Student: The target is a condensation domain-containing protein from Actinomycetes, with this sequence: MRVWSIDQAPRSTLYGAPVEATILLEDTDDLDRADLPLVAEVLGRIDHYLETALHFVREAVAADPALFGLTEAKSQPYLRLPAADFPLDSPQLNFYLDEWHLHFAEGRLPICDPYGLAVVFDGQQPLRVEDLSDATPIDPDTTEIPGRQNS

The starting binder is an antibody Fv: VH: QVQLQQSGPRLVRPSQTLSLTCAISGDSISKRGDAWSWIRQSPSRGLEWLGRTYYFPLWDDDYAVSVKSRITVNPDTSRNQFTLQLNSVTPEDTALYYCARSDRSSGISPYVLHYWGQGTLVTVSS VL: QSALTQPASVSGSPGQSITISCTGTSSDVKYYDFVSWYQQHPDKAPKVLLYEVSKRPSGVSSRFSGSKSGNTASLTISGLQAEDQADYHCSSKGSNFTLVFGGGTKLTVL

Here is the predicted structure of the unmutated complex.
Amino acid sequence: MRVWSIDQAPRSTLYGAPVEATILLEDTDDLDRADLPLVAEVLGRIDHYLETALHFVREAVAADPALFGLTEAKSQPYLRLPAADFPLDSPQLNFYLDEWHLHFAEGRLPICDPYGLAVVFDGQQPLRVEDLSDATPIDPDTTEIPGRQNS
Amino acid sequence: QVQLQQSGPRLVRPSQTLSLTCAISGDSISKRGDAWSWIRQSPSRGLEWLGRTYYFPLWDDDYAVSVKSRITVNPDTSRNQFTLQLNSVTPEDTALYYCARSDRSSGISPYVLHYWGQGTLVTVSS
Amino acid sequence: QSALTQPASVSGSPGQSITISCTGTSSDVKYYDFVSWYQQHPDKAPKVLLYEVSKRPSGVSSRFSGSKSGNTASLTISGLQAEDQADYHCSSKGSNFTLVFGGGTKLTVL
């Protein structure tokens, strides 16, 4: 896997902070294979995509709170919030060859423990919420260091 | 400069409620993602995290299993403070009590206790 | 019982390096980076030294470093000084958004 960090992270007005972005290519080291126009679109409209993702998760919770580890009763206070106030935080962008993820590294939904959750996008459209709570962590004793330190 | 100032009684009788207050200066208690914890320390148990309240953007609570049935941590946004109430105390609750802040701007995780109060020794005795 | 195990005491001479261990499980040490370290002088509140295993807050000396291997996180103090004599506590995330502490380690500087 080759990893590129984007040096000038866009600043979110919604979060009052920069949003870090990373391009991750598993089977190539050719950055030209990435959809760089899409990356530029997302970085140029960061608050739009953050609000899109927050709304998407809120609607998913409303449809089936149990998938997020909530009872219907415990979901109601969150569902009364504006989507922009939904309890997800520390957003990060991960761009792959054929999709990208808006990863909220922190959140109060039970499935956010311990990795947060991600909204998977195809182009400009959110597709699904990724449950990261069951992800197999990289074993630090045997893990190769990704190519984020490439020249 | 953020400071946490504790207050409350130092002697509590068994079966009563232990109540402590932590007042915050230099910043607001209502910052998204900040957590406000109570910790106690005794020779037999060392440091023991009891619970917290935090704003995200609802106030929500997490409590240690050992005290969950007896503890309440409440924010008081009008006075910029938060409180500990521990019901039905016994001499086993004798400890040095601390309040602490987890500051989201200082770290990625709300599990880091960046700022601590001065401590309040509470004795539970007849 | 504590989920994190620390030695009760360690000692060293000025100028030496010492290491304090914090052993937990795969879920609280090995696979995640939630370990923090606190220094506590007598009659004082604890002060954070390290967070996320190895990160130092502003103002903490580079003599303090952290690492982990397997289920064990380690605090290393290089160039040991008399003022390093204190109690040292590790912590990590517990289940359901809770926090747990190790039992603490008393460091004596001889």
């Amino acid at each position: 896997m080759r990893v590129w960090s984007i040096d000038q992270a866009p600043r979110s007005t919604l979060y009052g902070a920069p949003v870090e972005a990373t391009i991750l290519l598993e089977d190539t080291d050719d950055l030209d294979r990435a959809d760089l126009p899409l990356v530029a679109e997302v970085l140029g409209r960061i608050d739009h995509y953050l609000e899109t993702a927050l709304h998407f998760v809120r609607e998913a919770v409303a449809a089936d709170p149990a998938l997020f580890g909530l009872t219907e009763a415990k979901s109601q206070p969150y569902l009364r919030l504006p989507a922009a106030d939904f309890p997800l935080d520390s957003p990060q962008l991960n761009f792959y060859l054929d999709e990208w993820h808006l990863h909220f590294a922190e959140g109060r939904l039970p499935i956010c423990d311990p990795y947060g959750l991600a909204v998977v996008f195809d182009g400009q459209q959110p597709l699904r919420v990724e449950d990261l709570s069951d992800a197999t962590p990289i074993d630090p004793d045997t893990t190769e260091i990704p190519g984020r330190q490439n020249s | 400069q953020v400071q946490l100032q504790q207050s409350g009684p130092r002697l509590v009788r068994p079966s009563q409620t232990l109540s402590l207050t932590c007042a915050i200066s230099g910043d607001s208690i209502s910052k998204r993602g900040d957590a406000w914890s109570w910790i106690r320390q005794s020779p037999s148990r060392g440091l023991e995290w009891l619970g917290r309240t935090y704003y995200f953007p609802l106030w929500d609570d997490d409590y240690a299993v050992s005290v969950k049935s007896r503890i309440t941590v409440n924010p008081d946004t009008s006075r910029n403070q938060f409180t500990l109430q521990l019901n039905s105390v016994t001499p086993e609750d004798t400890a040095l009590y601390y309040c602490a802040r987890s500051d989201r701007s200082s770290g990625i995780s709300p599990y880091v206790l960046h700022y601590w109060g001065q401590g309040t020794l509470v004795t539970v005795s007849s | 019982q504590s989920a994190l195990t620390q030695p009760a005491s360690v000692s060293g001479s000025p100028g030496q390096s010492i290491t304090i261990s914090c052993t937990g499980t795969s879920s609280d040490v090995k696979y995640y980076d939630f370990v923090s370290w606190y220094q506590q002088h007598p009659d004082k509140a604890p002060k954070v030294l390290l967070y996320e295993v190895s990160k130092r807050p502003s103002g903490v000396s580079s003599r303090f470093s952290g690492s982990k291997s397997g289920n064990t996180a380690s605090l290393t103090i290089s160039g040991l000084q008399a003022e390093d004599q204190a109690d040292y506590h590790c912590s990590s995330k517990g289940s359901n958004f809770t926090l747990v502490f190790g039992g603490g380690t008393k460091l004596t500087v001889l």

Where does it sit?

Tutor: On a site made mostly of loops, including target D85 to D89, E106 to R108, and D113 to Y115. All structures and outcomes here are computed predictions, not laboratory measurements. Heavy and light residues belong to the binder, numbered sequentially along each chain.

Student: What does light F97K do?

Tutor: Light F97, in CDR-L3, rests against target R108 and D113. With lysine, predicted affinity is far lower, and no reliable pose emerges. Losing the ring and putting a positive charge near target R108 may both hurt.

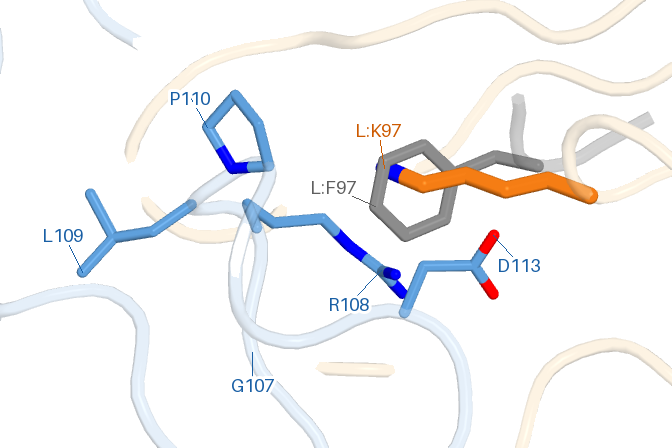
Light F97K near target R108, P110 and D113, with the old side chain gray, the new one orange and target residues blue. In every panel, a dashed line is a polar contact in that particular model; a bond that most other predictions lack is treated as absent in the text.

Student: And light D33N?

Tutor: This CDR-L1 aspartate has no consistent target contact. The mutant ranks better and becomes the best design so far. The asparagine grazes target P137 and I138, while heavy P110 gains contact with target E106. A neutral amide may be easier than a charge to place beside those nonpolar residues.

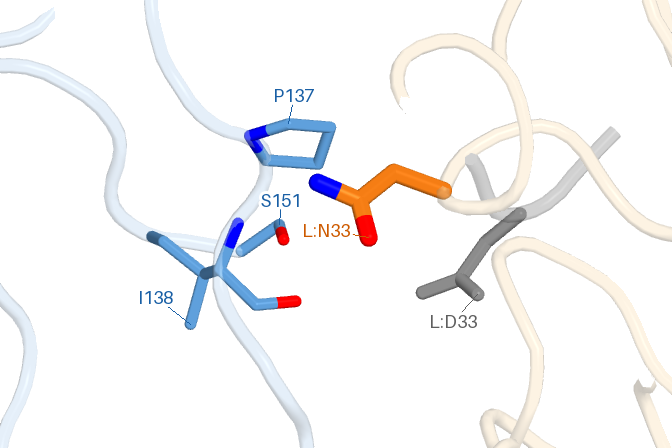
Light D33N with target P137, I138 and S151.

Student: Building on that, what about light F97Y?

Tutor: The phenylalanine now lies against target R108, P110 and D113. Tyrosine ranks far worse, and the binder cannot be placed with confidence. Since lysine also loses, this spot probably favors a nonpolar side chain and cannot accommodate even an added hydroxyl.

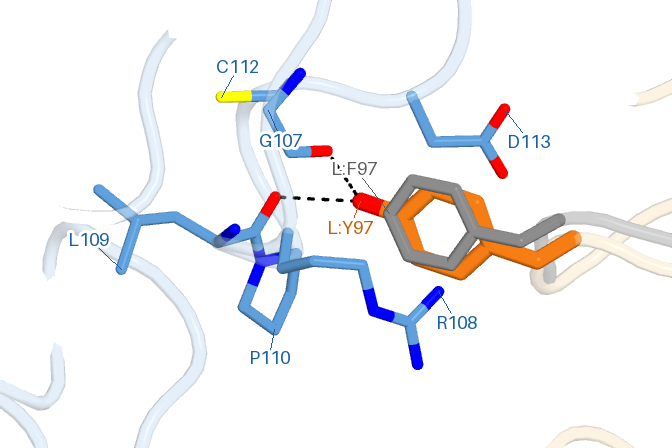
Light F97Y among target R108, P110, C112 and D113.

Student: How does light G94R fare?

Tutor: The CDR-L3 glycine only brushes target D113. Predicted affinity is lower with arginine, which finds no lasting partner. Light Y32 gains contacts with target Y115 and P137, and heavy R32 with target D85, so the contacts don't explain the drop. Perhaps the loop needs glycine's flexibility.

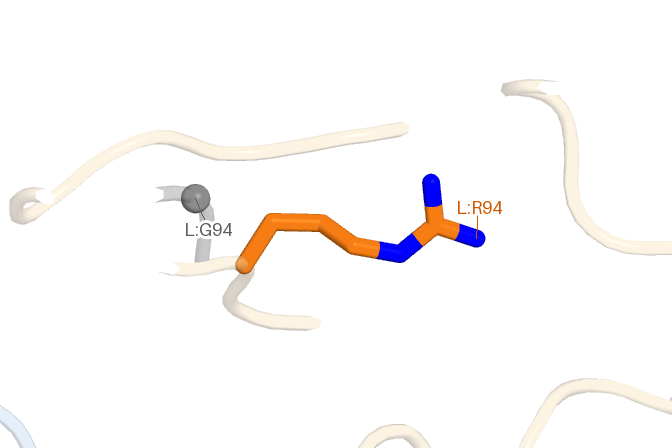
Light G94R, with no target residue near enough to draw.

Student: Suppose heavy L58D, light K30N and light K93G come together?

Tutor: Heavy L58, in CDR-H2, nestles against target P77, Y78 and L81. Light K30, in CDR-L1, touches target Y115 and makes a backbone hydrogen bond to it. Light K93, in CDR-L3, forms a salt bridge with target D113 and contacts P114. The combination ranks far worse, with no dependable pose. A carboxylate on a hydrophobic patch is a plausible cause, but no mutation is tested alone.

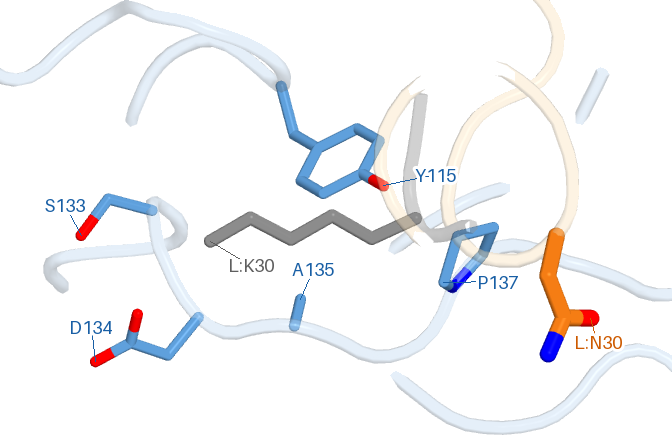
Light K30N laid onto the earlier design's pose, near target Y115, S133 and P137.

Student: What happens with light N96R?

Tutor: This CDR-L3 asparagine hydrogen-bonds through its backbone to target D113. Predicted affinity is much lower, and the binder's placement becomes uncertain. A long, charged side chain may disturb the turn that positions neighboring light F97.

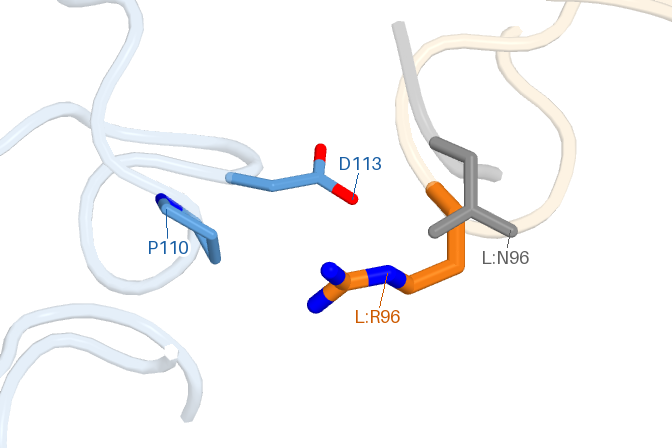
Light N96R beside target P110 and D113.

Student: What about heavy D60E with light K30G and G94A?

Tutor: Heavy D60, in CDR-H2, hydrogen-bonds to target Y78 and forms a salt bridge with R108. Light K30 holds target Y115, and light G94 skims D113. This trial ranks worse. The glutamate keeps the hydrogen bond and still touches target R108, but without the salt bridge, and both light positions lose their contacts. New hydrogen bonds join heavy R32 to target D85's backbone and light Y32 to target D113. The losses apparently outweigh them, though the blame can't be divided.

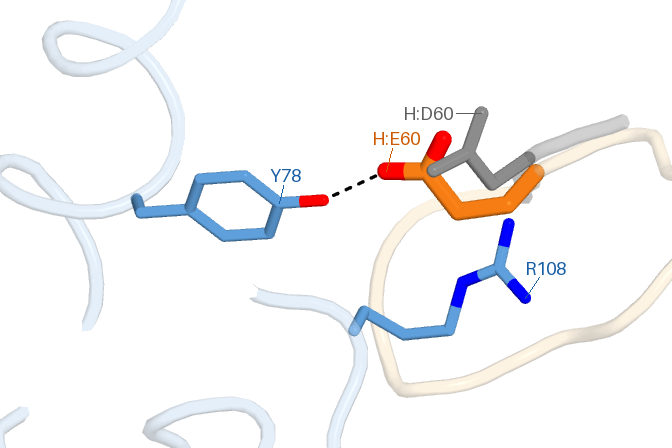
Heavy D60E with target Y78 and R108.

Student: And heavy F56L and R104N with light K30F?

Tutor: Heavy F56, in CDR-H2, spans target P87, L88, D89, G107 and R108. Heavy R104, in CDR-H3, pairs with the charge of target D89, and light K30 meets Y115. Predicted affinity is far lower, with no trustworthy pose. Losing a ring that bridges two target loops could explain it, but so might the other mutations.

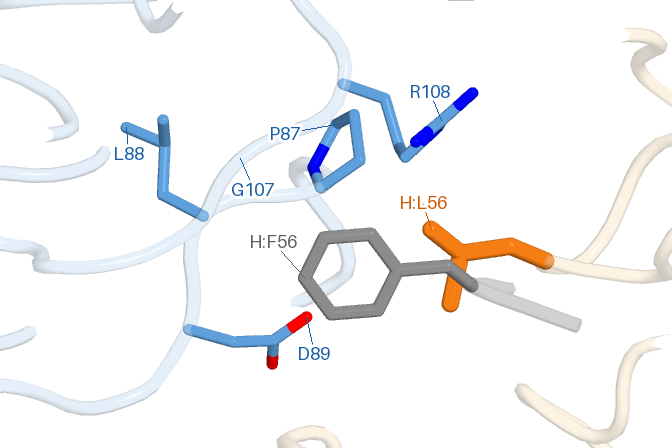
Heavy F56L amid target P87, L88, D89, G107 and R108.

Student: What does heavy W36L do?

Tutor: This CDR-H1 tryptophan makes no regular contact with the target. Leucine gives higher predicted affinity and joins light N33 in the best design so far. It makes no regular contact either, but heavy R32 now reaches target Y15, D85 and the backbone of A84, while light K93 loses its salt bridge to target D113. The benefit is probably indirect, with a smaller side chain letting CDR-H1 settle differently.

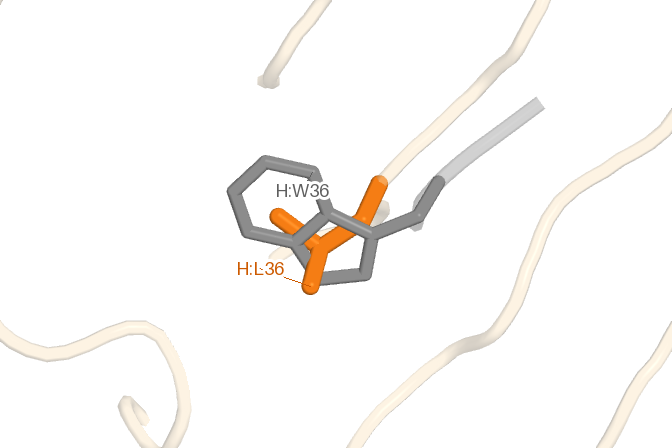
Heavy W36L, with no target residue within drawing range.

Student: How about heavy G33L and Y54F with light K30R?

Tutor: Heavy G33, in CDR-H1, just reaches target D89, and heavy Y54, in CDR-H2, leans on R108. Light K30 contacts target P114 and Y115, with hydrogen bonds to Y115 and the backbone of S133. The result ranks far worse. The leucine meets target D89, the phenylalanine stays on R108, and light K93 regains its salt bridge. However, light R30 has no stable contact, heavy R32 loses its packing and salt bridge with target D85, and heavy F56 leaves D89. Those scattered losses may explain the result without singling out one mutation.

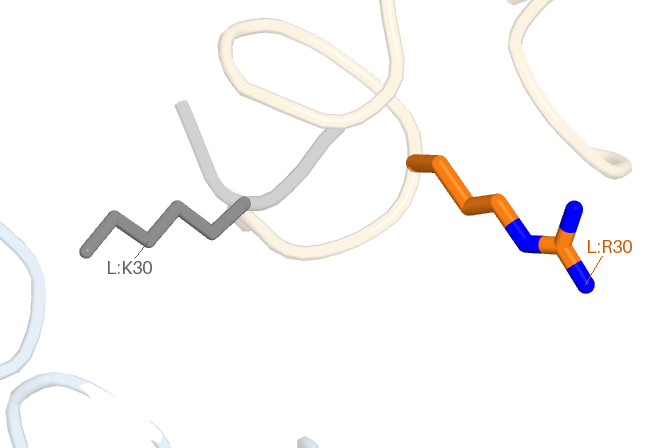
Light K30R, with the old binder laid onto the new pose and no target residue close enough to draw.

Student: What of heavy S30G and D60E with light Y32M?

Tutor: Heavy S30, in CDR-H1, and light Y32, in CDR-L1, have no persistent contacts at this stage. Heavy D60 sits against target R108 in a salt bridge. Predicted affinity is higher, and all three mutations carry forward. The glutamate keeps that bridge and adds packing and a hydrogen bond with target Y78, while the other two positions stay disengaged. Heavy Y54 trades target R108 for a hydrogen bond to D89, heavy F56 leaves target L88, and heavy R104 loses its salt bridge. Glutamate's longer reach may help, but it also appears in a losing combination, so it can't take the credit alone.

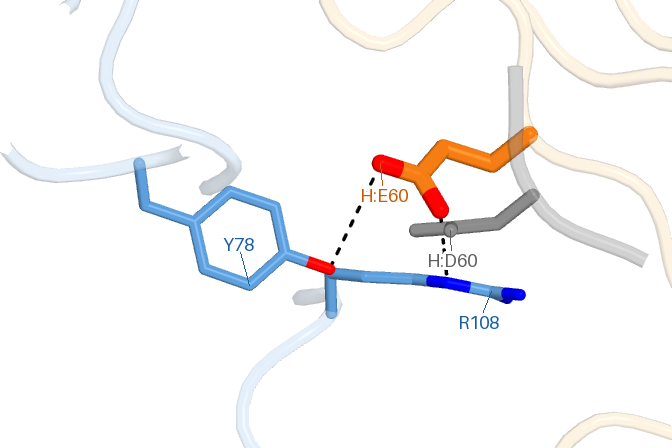
Heavy D60E alongside target Y78 and R108.

Student: And light K30M, Y31K and S95Y?

Tutor: In CDR-L1, light K30 lies on target P114 and Y115, while light Y31 contacts target D113 and P114 and hydrogen-bonds to D113. Light S95, in CDR-L3, grazes that same aspartate. This set ranks worse. The methionine lies against target Y115 and P137, the new lysine only skims P114 and Y115, and the new tyrosine still just grazes D113. Losing light Y31's contacts is a likely contributor.

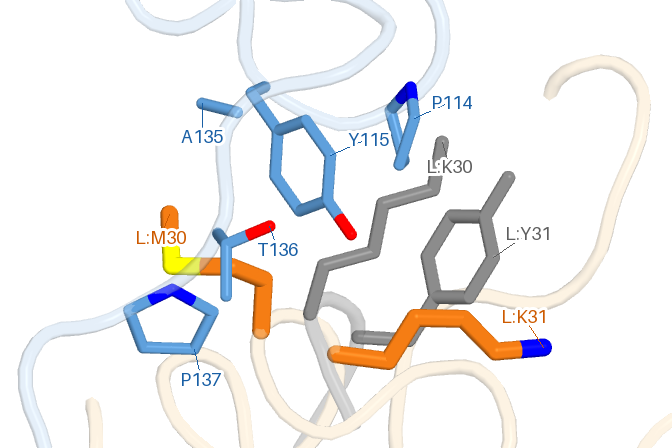
Light K30M and Y31K near target P114, Y115 and P137, with the old binder laid onto the new pose.

Student: What about light Y31W alone?

Tutor: It replaces the same tyrosine on target D113 and P114, and predicted affinity is lower. Tryptophan retains only the P114 contact. Both replacements give up target D113, suggesting that tyrosine's hydrogen bond and fit matter more than bulk.

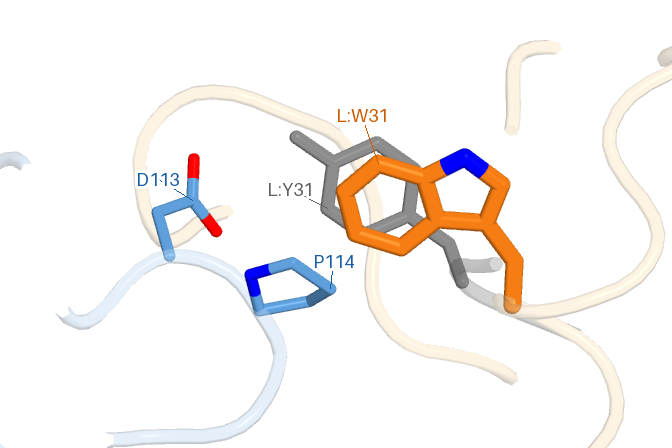
Light Y31W with target D113 and P114.

Student: How does heavy Y111W compare?

Tutor: This CDR-H3 tyrosine rests on target E106. The mutant ranks about the same, so tyrosine stays. Tryptophan hydrogen-bonds to target E106 while heavy S109 loses its own bond there, so the changes may cancel.

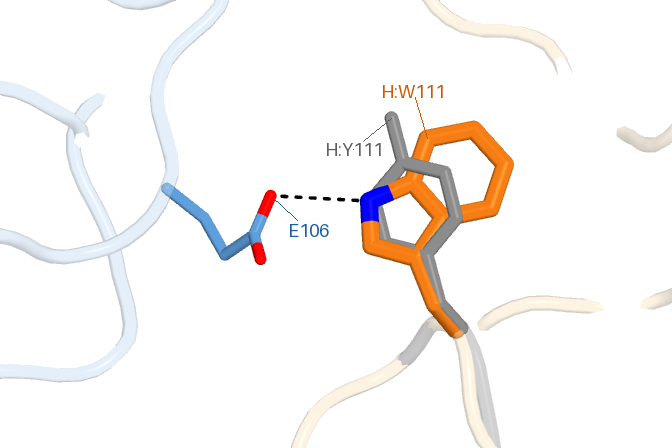
Heavy Y111W beside target E106.

Student: And heavy E60Y?

Tutor: The glutamate contacts target Y78 and R108, through a hydrogen bond and a salt bridge respectively. Predicted affinity is essentially unchanged, and glutamate stays. Tyrosine lies against target P87 and R108. Heavy Y54 and F56 gain packing on target D89 and L88, while heavy S109 loses its bond to E106. Extra packing seems to compensate for the lost polar interactions.

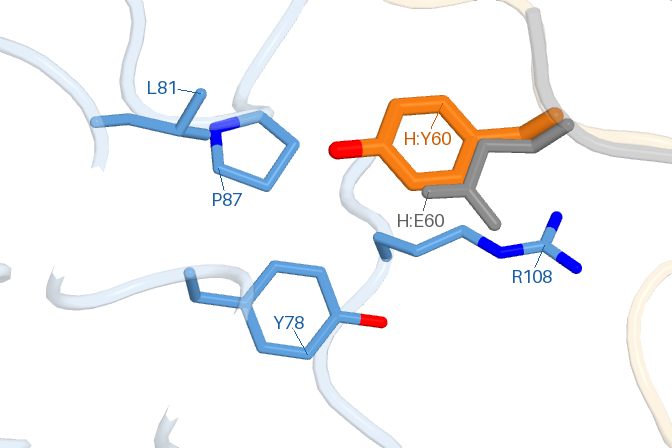
Heavy E60Y among target Y78, L81, P87 and R108.

Student: Which design is best overall?

Tutor: The one carrying heavy S30G, W36L and D60E with light Y32M and D33N. It ranks far better than the start, and its interface is predicted with confidence. Its sequence is: VH: QVQLQQSGPRLVRPSQTLSLTCAISGDSIGKRGDALSWIRQSPSRGLEWLGRTYYFPLWEDDYAVSVKSRITVNPDTSRNQFTLQLNSVTPEDTALYYCARSDRSSGISPYVLHYWGQGTLVTVSS VL: QSALTQPASVSGSPGQSITISCTGTSSDVKYMNFVSWYQQHPDKAPKVLLYEVSKRPSGVSSRFSGSKSGNTASLTISGLQAEDQADYHCSSKGSNFTLVFGGGTKLTVL

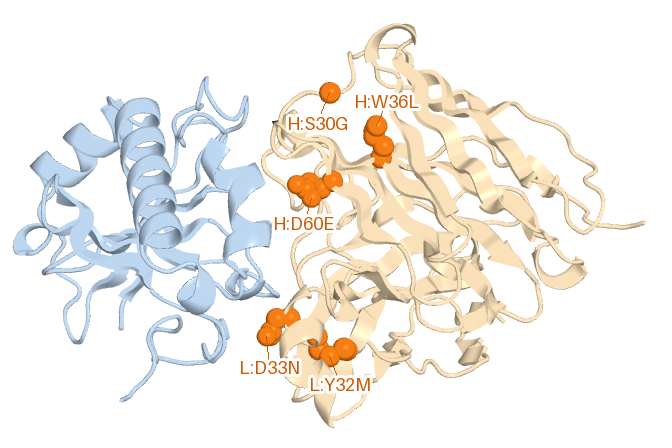
The whole final complex, with the target pale blue, the binder pale orange and side chains that differ from the start as orange spheres.

Student: So what does this target want from a binder?

Tutor: Around target R108, D113 and P114, the predictions favor phenylalanine at light 97, asparagine at light 96, glycine at light 94 and a hydrogen-bonding tyrosine at light 31. They also prefer a neutral amide at light 33 and leucine over tryptophan at heavy 36. Single mutations support each choice.

Contacts and combined trials suggest, less firmly, keeping aromatic heavy F56 across two target loops, hydrophobic heavy L58 on target L81, heavy R32 bonded to the target backbone, and lysines at light 30 and 93 near target P114. Heavy 60 accepts glutamate or tyrosine against target R108, and heavy 111 accepts tyrosine or tryptophan against E106.

The predictions argue against lysine or tyrosine at light 97, arginine at light 94 or 96, and replacements at light 31 that give up target D113.